# Mutating a minibinder against a Dioscorea protease inhibitor

The target is the subtilisin-chymotrypsin inhibitor WSCI-like protein from Dioscorea.

Target sequence: MKQFSEGNSPRMSICQACGRERQCAYSERKEWPELLGVDALEAKATIERTNKWVEVILMPCYSLDASATMNCCCNRVFLFVTDLKNGKVCKVPVVG

Starting binder sequence: NIVPKGVSKEEFIKSLKFIIELYEKGFPPSNIFQVIKPAILLAKSVSPEIVRRFREAYERILSMPYEEQVKYVGELIDIVKEILEELQ

Predicted starting complex, target first:
């Protein structure tokens, strides 16, 4: 009774799909360390091209990051940027 | 903590402009709501009446189906613009 399949991994159930989409893409890319310091809109496009299951949510880098407003979503990437026009990514983007 | 006194007037104005630009560039309500709620909590020192109007509209719009939210999020942006004018 102790034989478990690796396909039964409950760790991903901690982060659920958010919003109108009900899907998590567990095999897709989940972090983009190379995008730190990259142009905000270029980084958004790269994330969308390399993981088609996430919604990219642009957030400002500065002090209004109210940690109490964030939950864990398997289909979302917060992209922290210095501004929208000529802004740069200030934190490694990750799914969450 | 993330208290209003930890945020300069300049940074607050920047956050309001960021929200307006998100809307003008066509970003969806899901992105706008993530940024707008924390920013407005810091608006208590501007006008209690404007903040109250914002909260009432925000809660009403948030309770709508997504298709309706898209139609009405501009009301929140109008209030953000009013706050920005009061600060300038």
């Amino acid at each position: 009774m102790k034989q478990f399949s690796e396909g039964n991994s409950p760790r991903m159930s901690i982060c659920q799909a958010c919003g109108r989409e009900r899907q998590c893409a567990y095999s897709e890319r989940k972090e983009w360390p190379e995008l730190l310091g990259v142009d905000a809109l270029e980084a958004k496009a790269t994330i969308e091209r390399t993981n088609k299951w996430v919604e990219v949510i642009l957030m400002p880098c500065y002090s209004l990051d109210a940690s109490a407003t964030m939950n864990c979503c398997c289909n979302r990437v917060f992209l922290f940027v210095t501004d929208l026009k000529n802004g740069k990514v200030c934190k490694v983007p990750v799914v969450g | 903590n993330i208290v209003p006194k930890g945020v300069s007037k300049e940074e607050f104005i920047k956050s309001l402009k960021f929200i307006i630009e998100l809307y003008e560039k066509g970003f969806p309500p899901s992105n706008i709501f993530q940024v707008i709620k924390p920013a407005i909590l810091l608006a208590k020192s501007v006008s209690p009446e404007i903040v109250r109007r914002f909260r009432e509209a925000y809660e009403r719009i948030l309770s709508m189906p997504y298709e309706e939210q898209v139609k009405y999020v501009g009301e929140l942006i109008d209030i953000v613009k009013e706050i920005l004018e009061e600060l300038q």

All structures and binding effects described here are computed predictions rather than measurements.

1. The short version for Lys14 to Gln, Ser15 to Gly and Lys25 to Pro in the binder: predicted binding is far worse. Lys14 and Ser15 originally rest against target Tyr62, while Lys25 grazes target Lys85. The variant has no reliable placement on the target. All three mutations lie in helix 1, which glycine and proline could both destabilize. The starting design remains the incumbent.

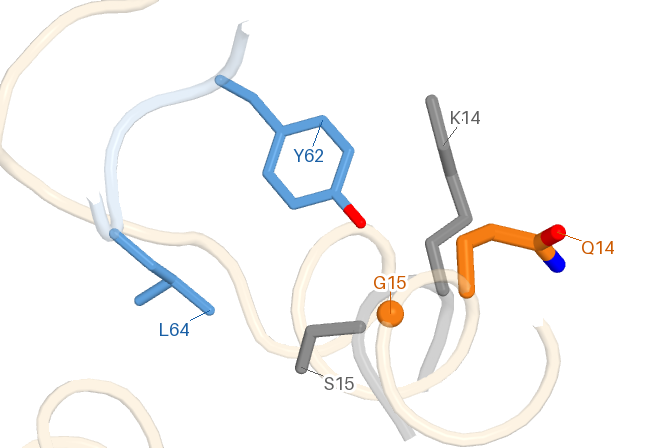
Ser15 to Gly and Lys14 to Gln, overlaid on the earlier pose, with old side chains gray, new ones orange, and target Tyr62 and Leu64 blue. Each close-up shows one of several predicted models, with close polar atoms joined by dashes; the description keeps to bonds found in a majority of the models.

2. For Val35 to Asn, the call is better predicted binding. In helix 2, valine leans on target Met59 and Pro60, whereas asparagine hydrogen-bonds to the backbone of target Leu58. Binder Gln34 also gains a hydrogen bond to target Arg76. A small amide probably suits this spot because it satisfies an exposed backbone group on the target strand. This variant becomes the incumbent.

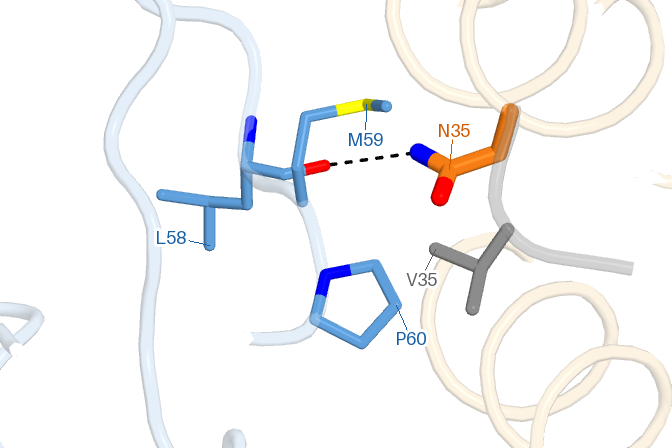
Val35 to Asn beside target Leu58, Met59 and Pro60.

3. With Leu41 to Tyr, predicted binding is preserved. Leucine at this helix 2 position has no consistent partner, while tyrosine reaches target Ala66, and binder Pro38 picks up target Met59. The added packing brings no clear benefit, so the incumbent keeps Leu41.

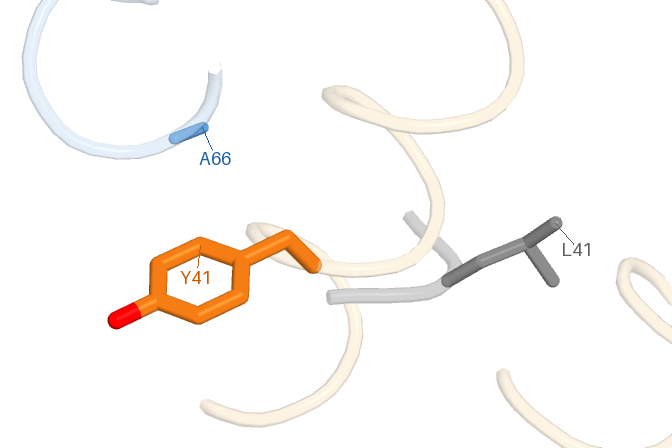
Leu41 to Tyr near target Ala66, with the old binder overlaid on the new pose.

4. For the Asn35 to Trp variant, the interface is predicted to bind far worse. Asparagine bonds to the backbone of target Leu58, and with tryptophan no convincing complex emerges. Since valine was accommodated here without that bond, the bulk of the indole is the likelier problem. Asn35 stays.

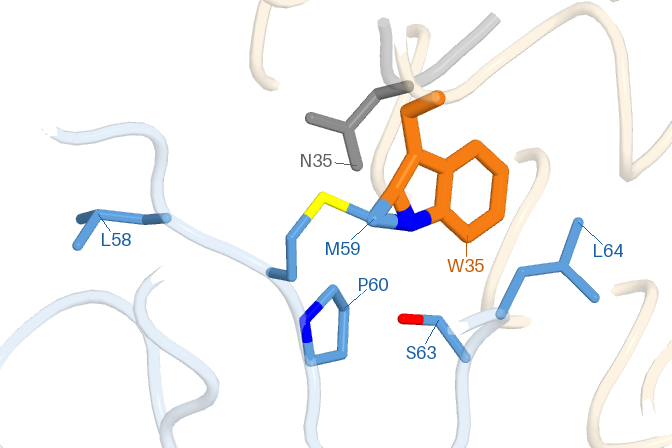
Asn35 to Trp among target Leu58, Met59, Pro60, Ser63 and Leu64.

5. Combining Lys25 to Asp, Asn31 to Trp and Gln34 to Phe makes modelled binding much weaker. In the incumbent, Lys25 touches target Leu84, Asn31 hydrogen-bonds to the backbone of target Val56 and Leu58, and Gln34 bonds to target Arg76. The variant cannot be placed with confidence and is dropped. Replacing two polar helix 2 residues with large rings plausibly costs both bonds and fit, though the effects cannot be separated.

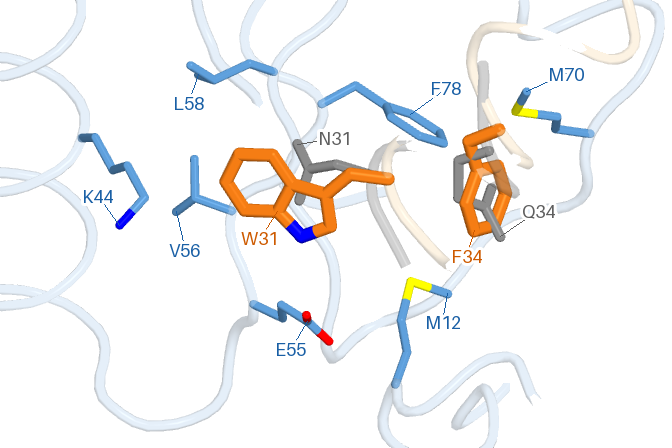
Gln34 to Phe and Asn31 to Trp, with target residues including Glu55, Val56, Leu58, Met70 and Phe78.

6. The set of Gln34 to Asp, Leu41 to Tyr and Phe54 to Leu is a predicted improvement. Asp34 turns the hydrogen bond with target Arg76 into a salt bridge, and packs against target Met70 and Phe78 as well as Ile57. Tyr41 reaches target Ala66, while position 54, in helix 3, has no lasting contact before or after. The binder also shifts, bringing its Pro38 onto target Ser67 and its Tyr66 onto target Ser13. The charge pair is an attractive explanation, since Tyr41 alone changed little, but Asp34 is not tested by itself. All three mutations carry forward.

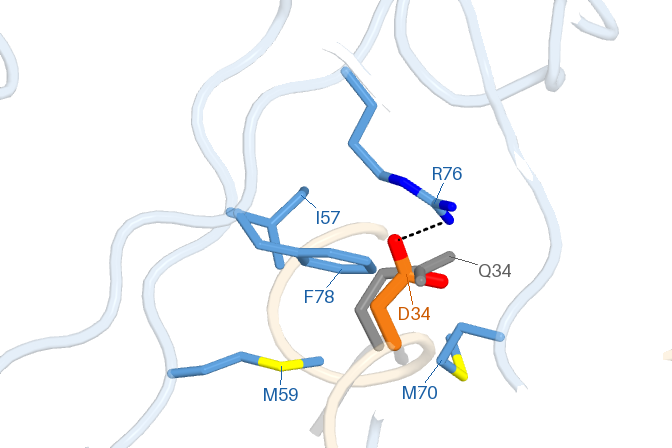
Gln34 to Asp among target Ile57, Met59, Met70, Arg76 and Phe78.

7. The short version for Glu67 to Tyr: no real change is expected in binding. Neither side chain makes a stable target contact from this helix 4 position, which probably explains why trading a charge for a ring matters so little. The incumbent stands.

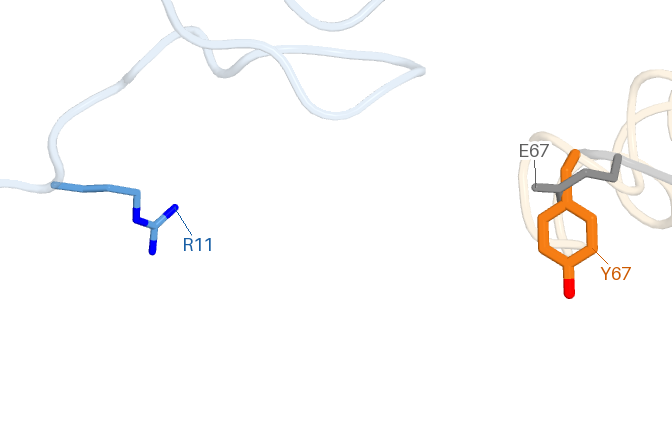
Glu67 to Tyr, shown with target Arg11.

8. For Tyr41 to Phe, the computed call is no appreciable difference. Both rings lie against target Ala66, suggesting that the tyrosine hydroxyl contributes little. The incumbent retains Tyr41.

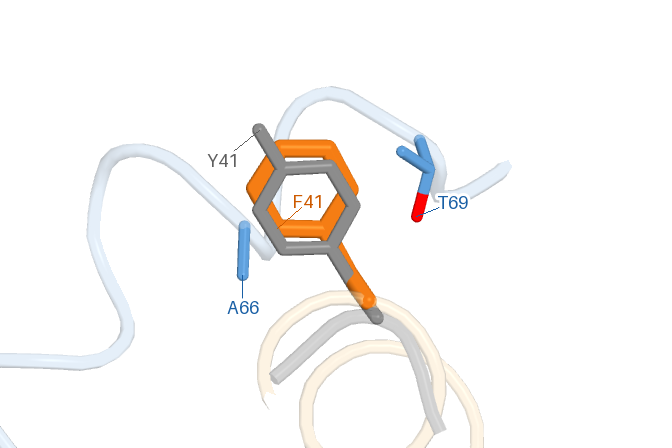
Tyr41 to Phe beside target Ala66 and Thr69.

9. With Phe18 to Tyr and Tyr41 to Met, predicted binding is greatly diminished. Phe18, in helix 1, sits in a hydrophobic patch formed by target Leu58, Met59, Pro60, Val81 and Leu84. Tyrosine adds hydrogen bonds to the backbone of target Leu58 and Met59 but loses target Val81. Met41 still touches target Ala66, and binder Tyr66 leaves target Ser13. Burying a hydroxyl may cost more than the new bonds repay, although Met41 could share the blame. Neither mutation is kept.

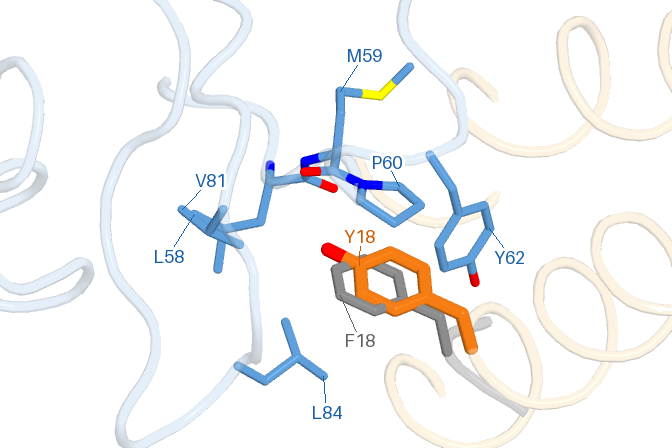
Phe18 to Tyr among target Leu58, Met59, Pro60, Tyr62, Val81 and Leu84.

10. For the variant with Phe27 to Val, Asn31 to Trp and Glu67 to Trp, the modelled interface binds far worse. The incumbent's Phe27 covers target Leu58 from a loop, its Asn31 bonds to the target strand, and its Glu67 has no steady partner. No dependable pose remains, and the variant is discarded. Trp31 also appeared in variant 5, making it a suspect, but shrinking Phe27 may hurt too.

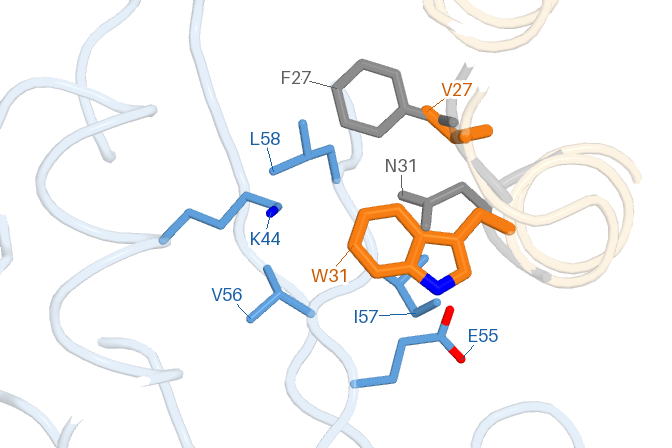
Asn31 to Trp and Phe27 to Val, overlaid on the earlier pose near target Lys44 and Glu55 through Leu58.

11. Together, Asn31 to Val, Asn35 to Phe and Glu67 to Asp make predicted binding much weaker. The two asparagines hold the target backbone at Val56 and Leu58, and neither replacement side chain can hydrogen-bond. The binder's placement becomes uncertain, more plausibly through losing those amides and crowding position 35 than through the conservative change at position 67. The incumbent is unchanged.

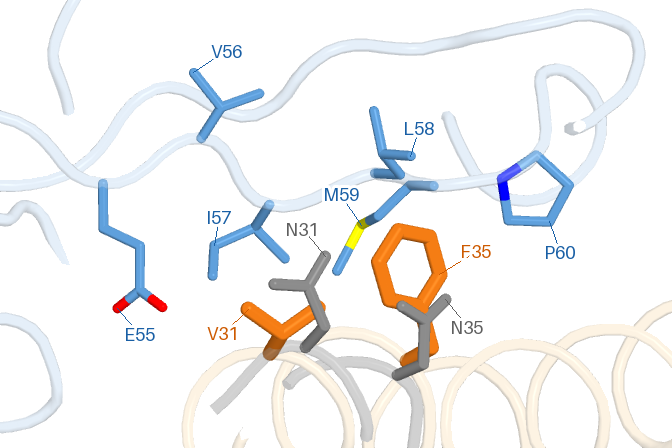
Asn35 to Phe and Asn31 to Val, overlaid on the earlier pose along target Glu55 through Pro60.

12. Leu22 to Phe is predicted to be a large setback. From helix 1, leucine fits against target Leu58 and Leu84, and this single mutation leaves no credible bound arrangement. Both residues are hydrophobic, so shape is the likely issue: a rigid ring may not fit where an aliphatic chain does. Leu22 is retained.

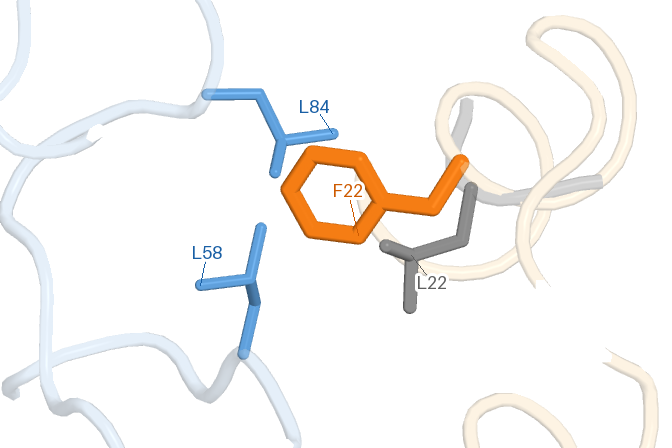
Leu22 to Phe, overlaid on the earlier pose beside target Leu58 and Leu84.

13. The short version for Ser15 to Tyr, Phe18 to Trp and Leu22 to Met: predicted binding is about the same. Tyr15 keeps the backbone hydrogen bond to target Tyr62 and adds packing on target Pro60, Tyr62 and Ser63. Trp18 covers the same patch as phenylalanine, plus target Asp83. However, Met22 keeps target Leu84 while losing Leu58, and binder Lys14 loses its backbone bond to target Tyr62. Gains and losses may cancel. The incumbent stays, though position 18 evidently accepts a larger ring in this company.

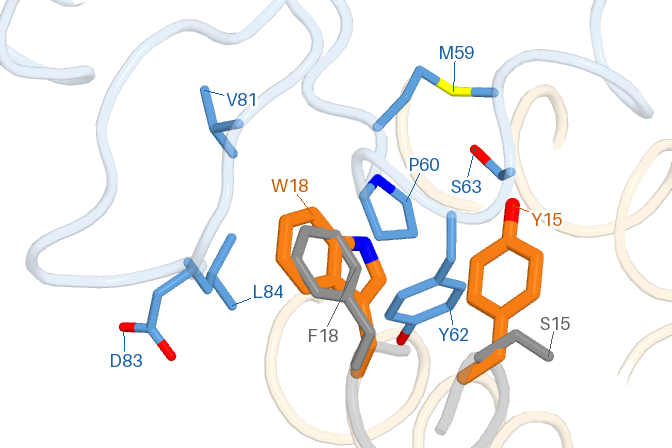
Phe18 to Trp and Ser15 to Tyr, with target Met59, Pro60, Tyr62, Ser63, Val81, Asp83 and Leu84.

14. For Lys25 to Gln, Tyr41 to Leu and Leu42 to Met, the call is essentially no difference in modelled binding. Gln25 settles against target Leu84, which lysine only brushes, and Leu41 maintains contact with target Ala66. Met42, in helix 2, packs against target Tyr62, Ser63 and Ala66, where leucine makes only glancing contact, while binder Tyr66 loses target Ser13. These positions seem to allow some latitude, but nothing carries forward.

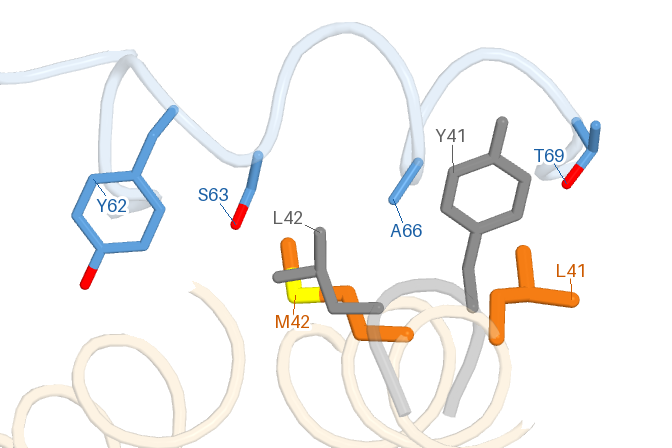
Leu42 to Met and Tyr41 to Leu beside target Tyr62, Ser63, Ala66 and Thr69.

15. With Asn31 to Ile and Asp34 to Gln, computed binding is sharply diminished. The mutations remove the amide that bonds to target Val56 and Leu58 and the charge that pairs with target Arg76, and no trustworthy pose results. Earlier incumbents carried Gln34 and still had defined poses, so Ile31 is the stronger suspect. The incumbent holds.

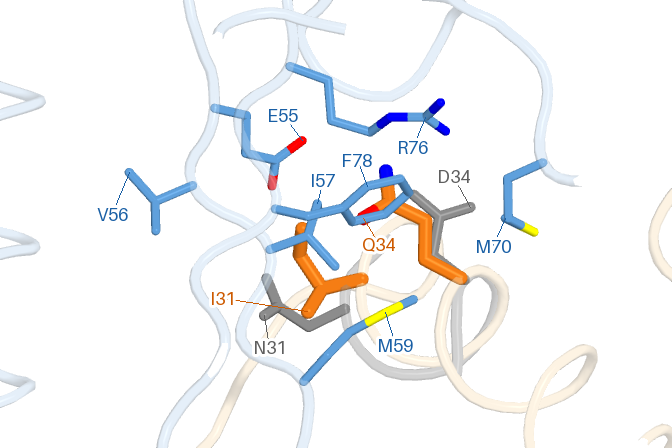
Asp34 to Gln and Asn31 to Ile, overlaid on the earlier pose near target residues including Val56, Ile57, Met70 and Arg76.

16. For the variant with Ser15 to Thr, Phe27 to Tyr and Tyr66 to Leu, the interface is expected to bind about as before. Thr15 preserves the backbone bond to target Tyr62, and Tyr27 still covers target Leu58. In helix 4, Leu66 exchanges target Arg11 and Ser13 for Ile14 on the same loop. Binder Lys37 gains a bond to the backbone of target Thr69. These look like roughly even trades, and none is adopted.

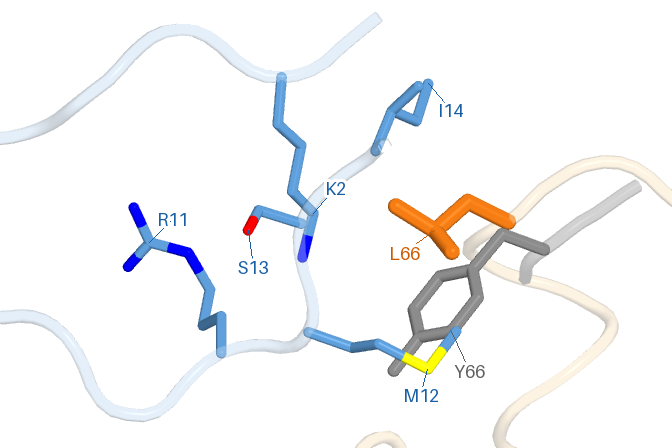
Tyr66 to Leu, with target Lys2, Arg11, Met12, Ser13 and Ile14.

17. Lys14 to Leu with Ser15 to Tyr is a predicted improvement. Tyr15 spreads across target Pro60, Tyr62 and Ser63 while keeping the backbone bond that serine made. Leu14 gives up lysine's backbone bond and only skims target Tyr62. Binder Leu42 closes onto target Ser63, and binder Asp34 loses target Ile57. The broader aromatic contact probably helps, but Tyr15 brought no net gain in variant 13, so either Leu14 contributes or the other mutations there masked a benefit. The pair enters the incumbent.

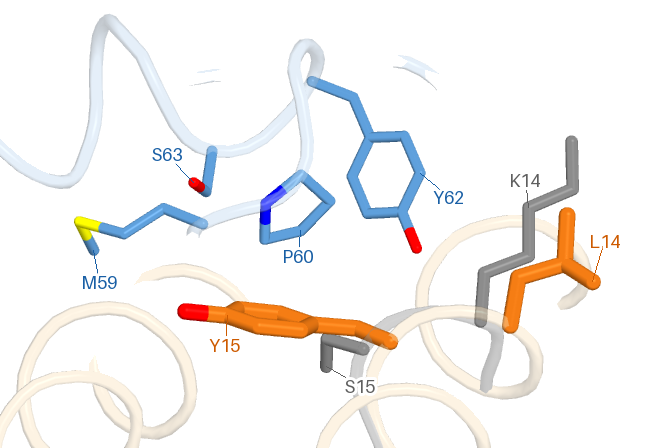
Ser15 to Tyr and Lys14 to Leu beside target Met59, Pro60, Tyr62 and Ser63.

18. The short version for Leu14 to Ile and Glu21 to Gln: predicted binding is worse. Ile14 recovers packing and a backbone bond with target Tyr62, while Gln21, further along helix 1, largely loses glutamate's contact with target Leu84. That loss, or isoleucine's lower helix propensity, could be responsible; the contacts do not settle it. Both mutations are dropped.

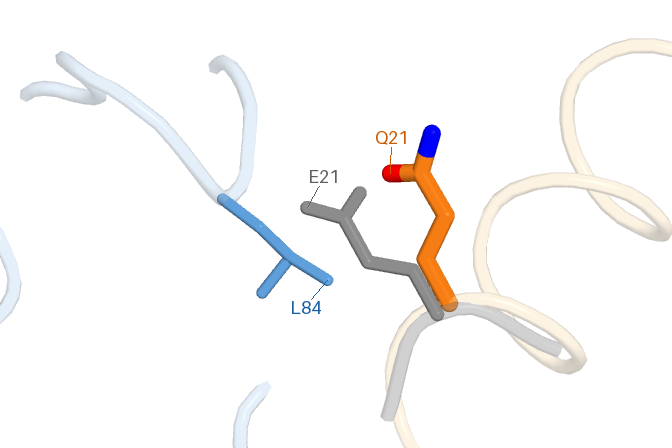
Glu21 to Gln beside target Leu84.

19. For Glu11 to Phe and Leu42 to Val, the call is far worse predicted binding. Glu11, in helix 1, scarcely reaches target Tyr62, and Leu42 rests on target Ser63 and Ala66. The variant has no well-defined pose. Valine is shorter and less suited to a helix, and phenylalanine adds bulk in place of a charge, so either might disturb the fit. The incumbent is kept.

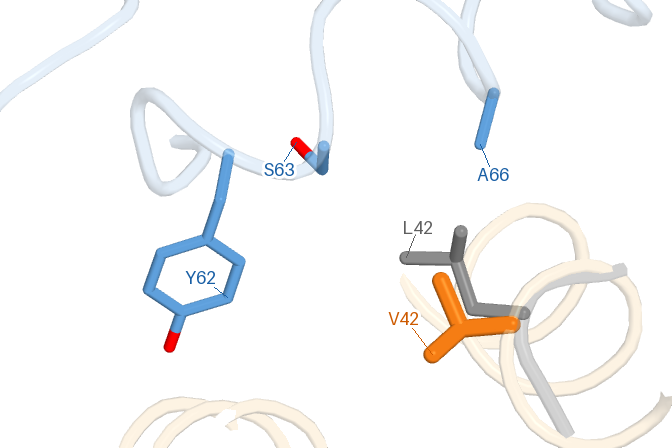
Leu42 to Val, overlaid on the earlier pose near target Tyr62, Ser63 and Ala66.

The best design overall is variant 17, which has a confidently modelled interface and is predicted to bind far better than the start. It carries Lys14 to Leu, Ser15 to Tyr, Gln34 to Asp, Val35 to Asn, Leu41 to Tyr and Phe54 to Leu.

Final binder sequence: NIVPKGVSKEEFILYLKFIIELYEKGFPPSNIFDNIKPAIYLAKSVSPEIVRRLREAYERILSMPYEEQVKYVGELIDIVKEILEELQ

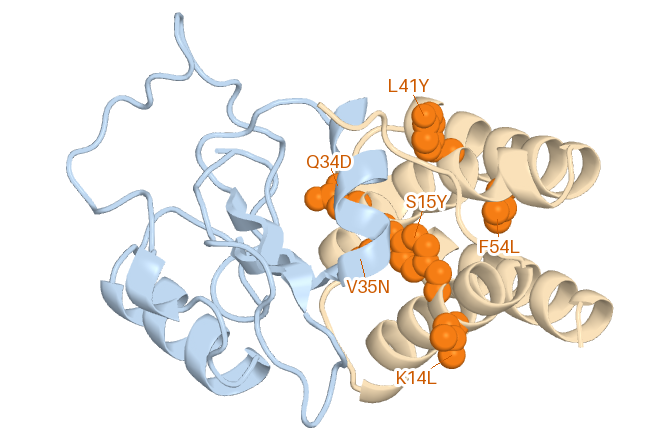
The final complex, with the target pale blue, the binder pale orange and side chains that differ from the start as orange spheres.

The predictions favor a binder that meets the target strand from Glu55 to Pro60 with small polar side chains on helix 2. Binder Asn31 and Asn35 bond to its backbone, Ser30 bonds to target Glu55, and Asp34 pairs with target Arg76 nearby. Of all the mutations, only Asn35 shows a predicted gain in isolation.

Around those bonds, the predictions favor well-fitted hydrophobic packing: a nonpolar ring at binder position 18, an aliphatic chain at 22 and an aromatic at 27, covering the target's Leu58 and Leu84 patch. Binder Tyr15, accompanied by Leu14, extends the packing over target Pro60, Tyr62 and Ser63, while binder Pro38 and a leucine or methionine at 42 meet the target helix around Ala66. Binder positions 41, 66 and 67 appear more forgiving.

The clearest things to avoid in the binder are tryptophan at 35 and phenylalanine at 22, each predicted to be very damaging alone. Combined mutations also argue, less directly, against replacing Asn31 with a hydrophobic residue, adding a hydroxyl at 18, shortening Leu42, or putting glycine and proline into helix 1. Extra contacts alone do not reliably improve predicted binding.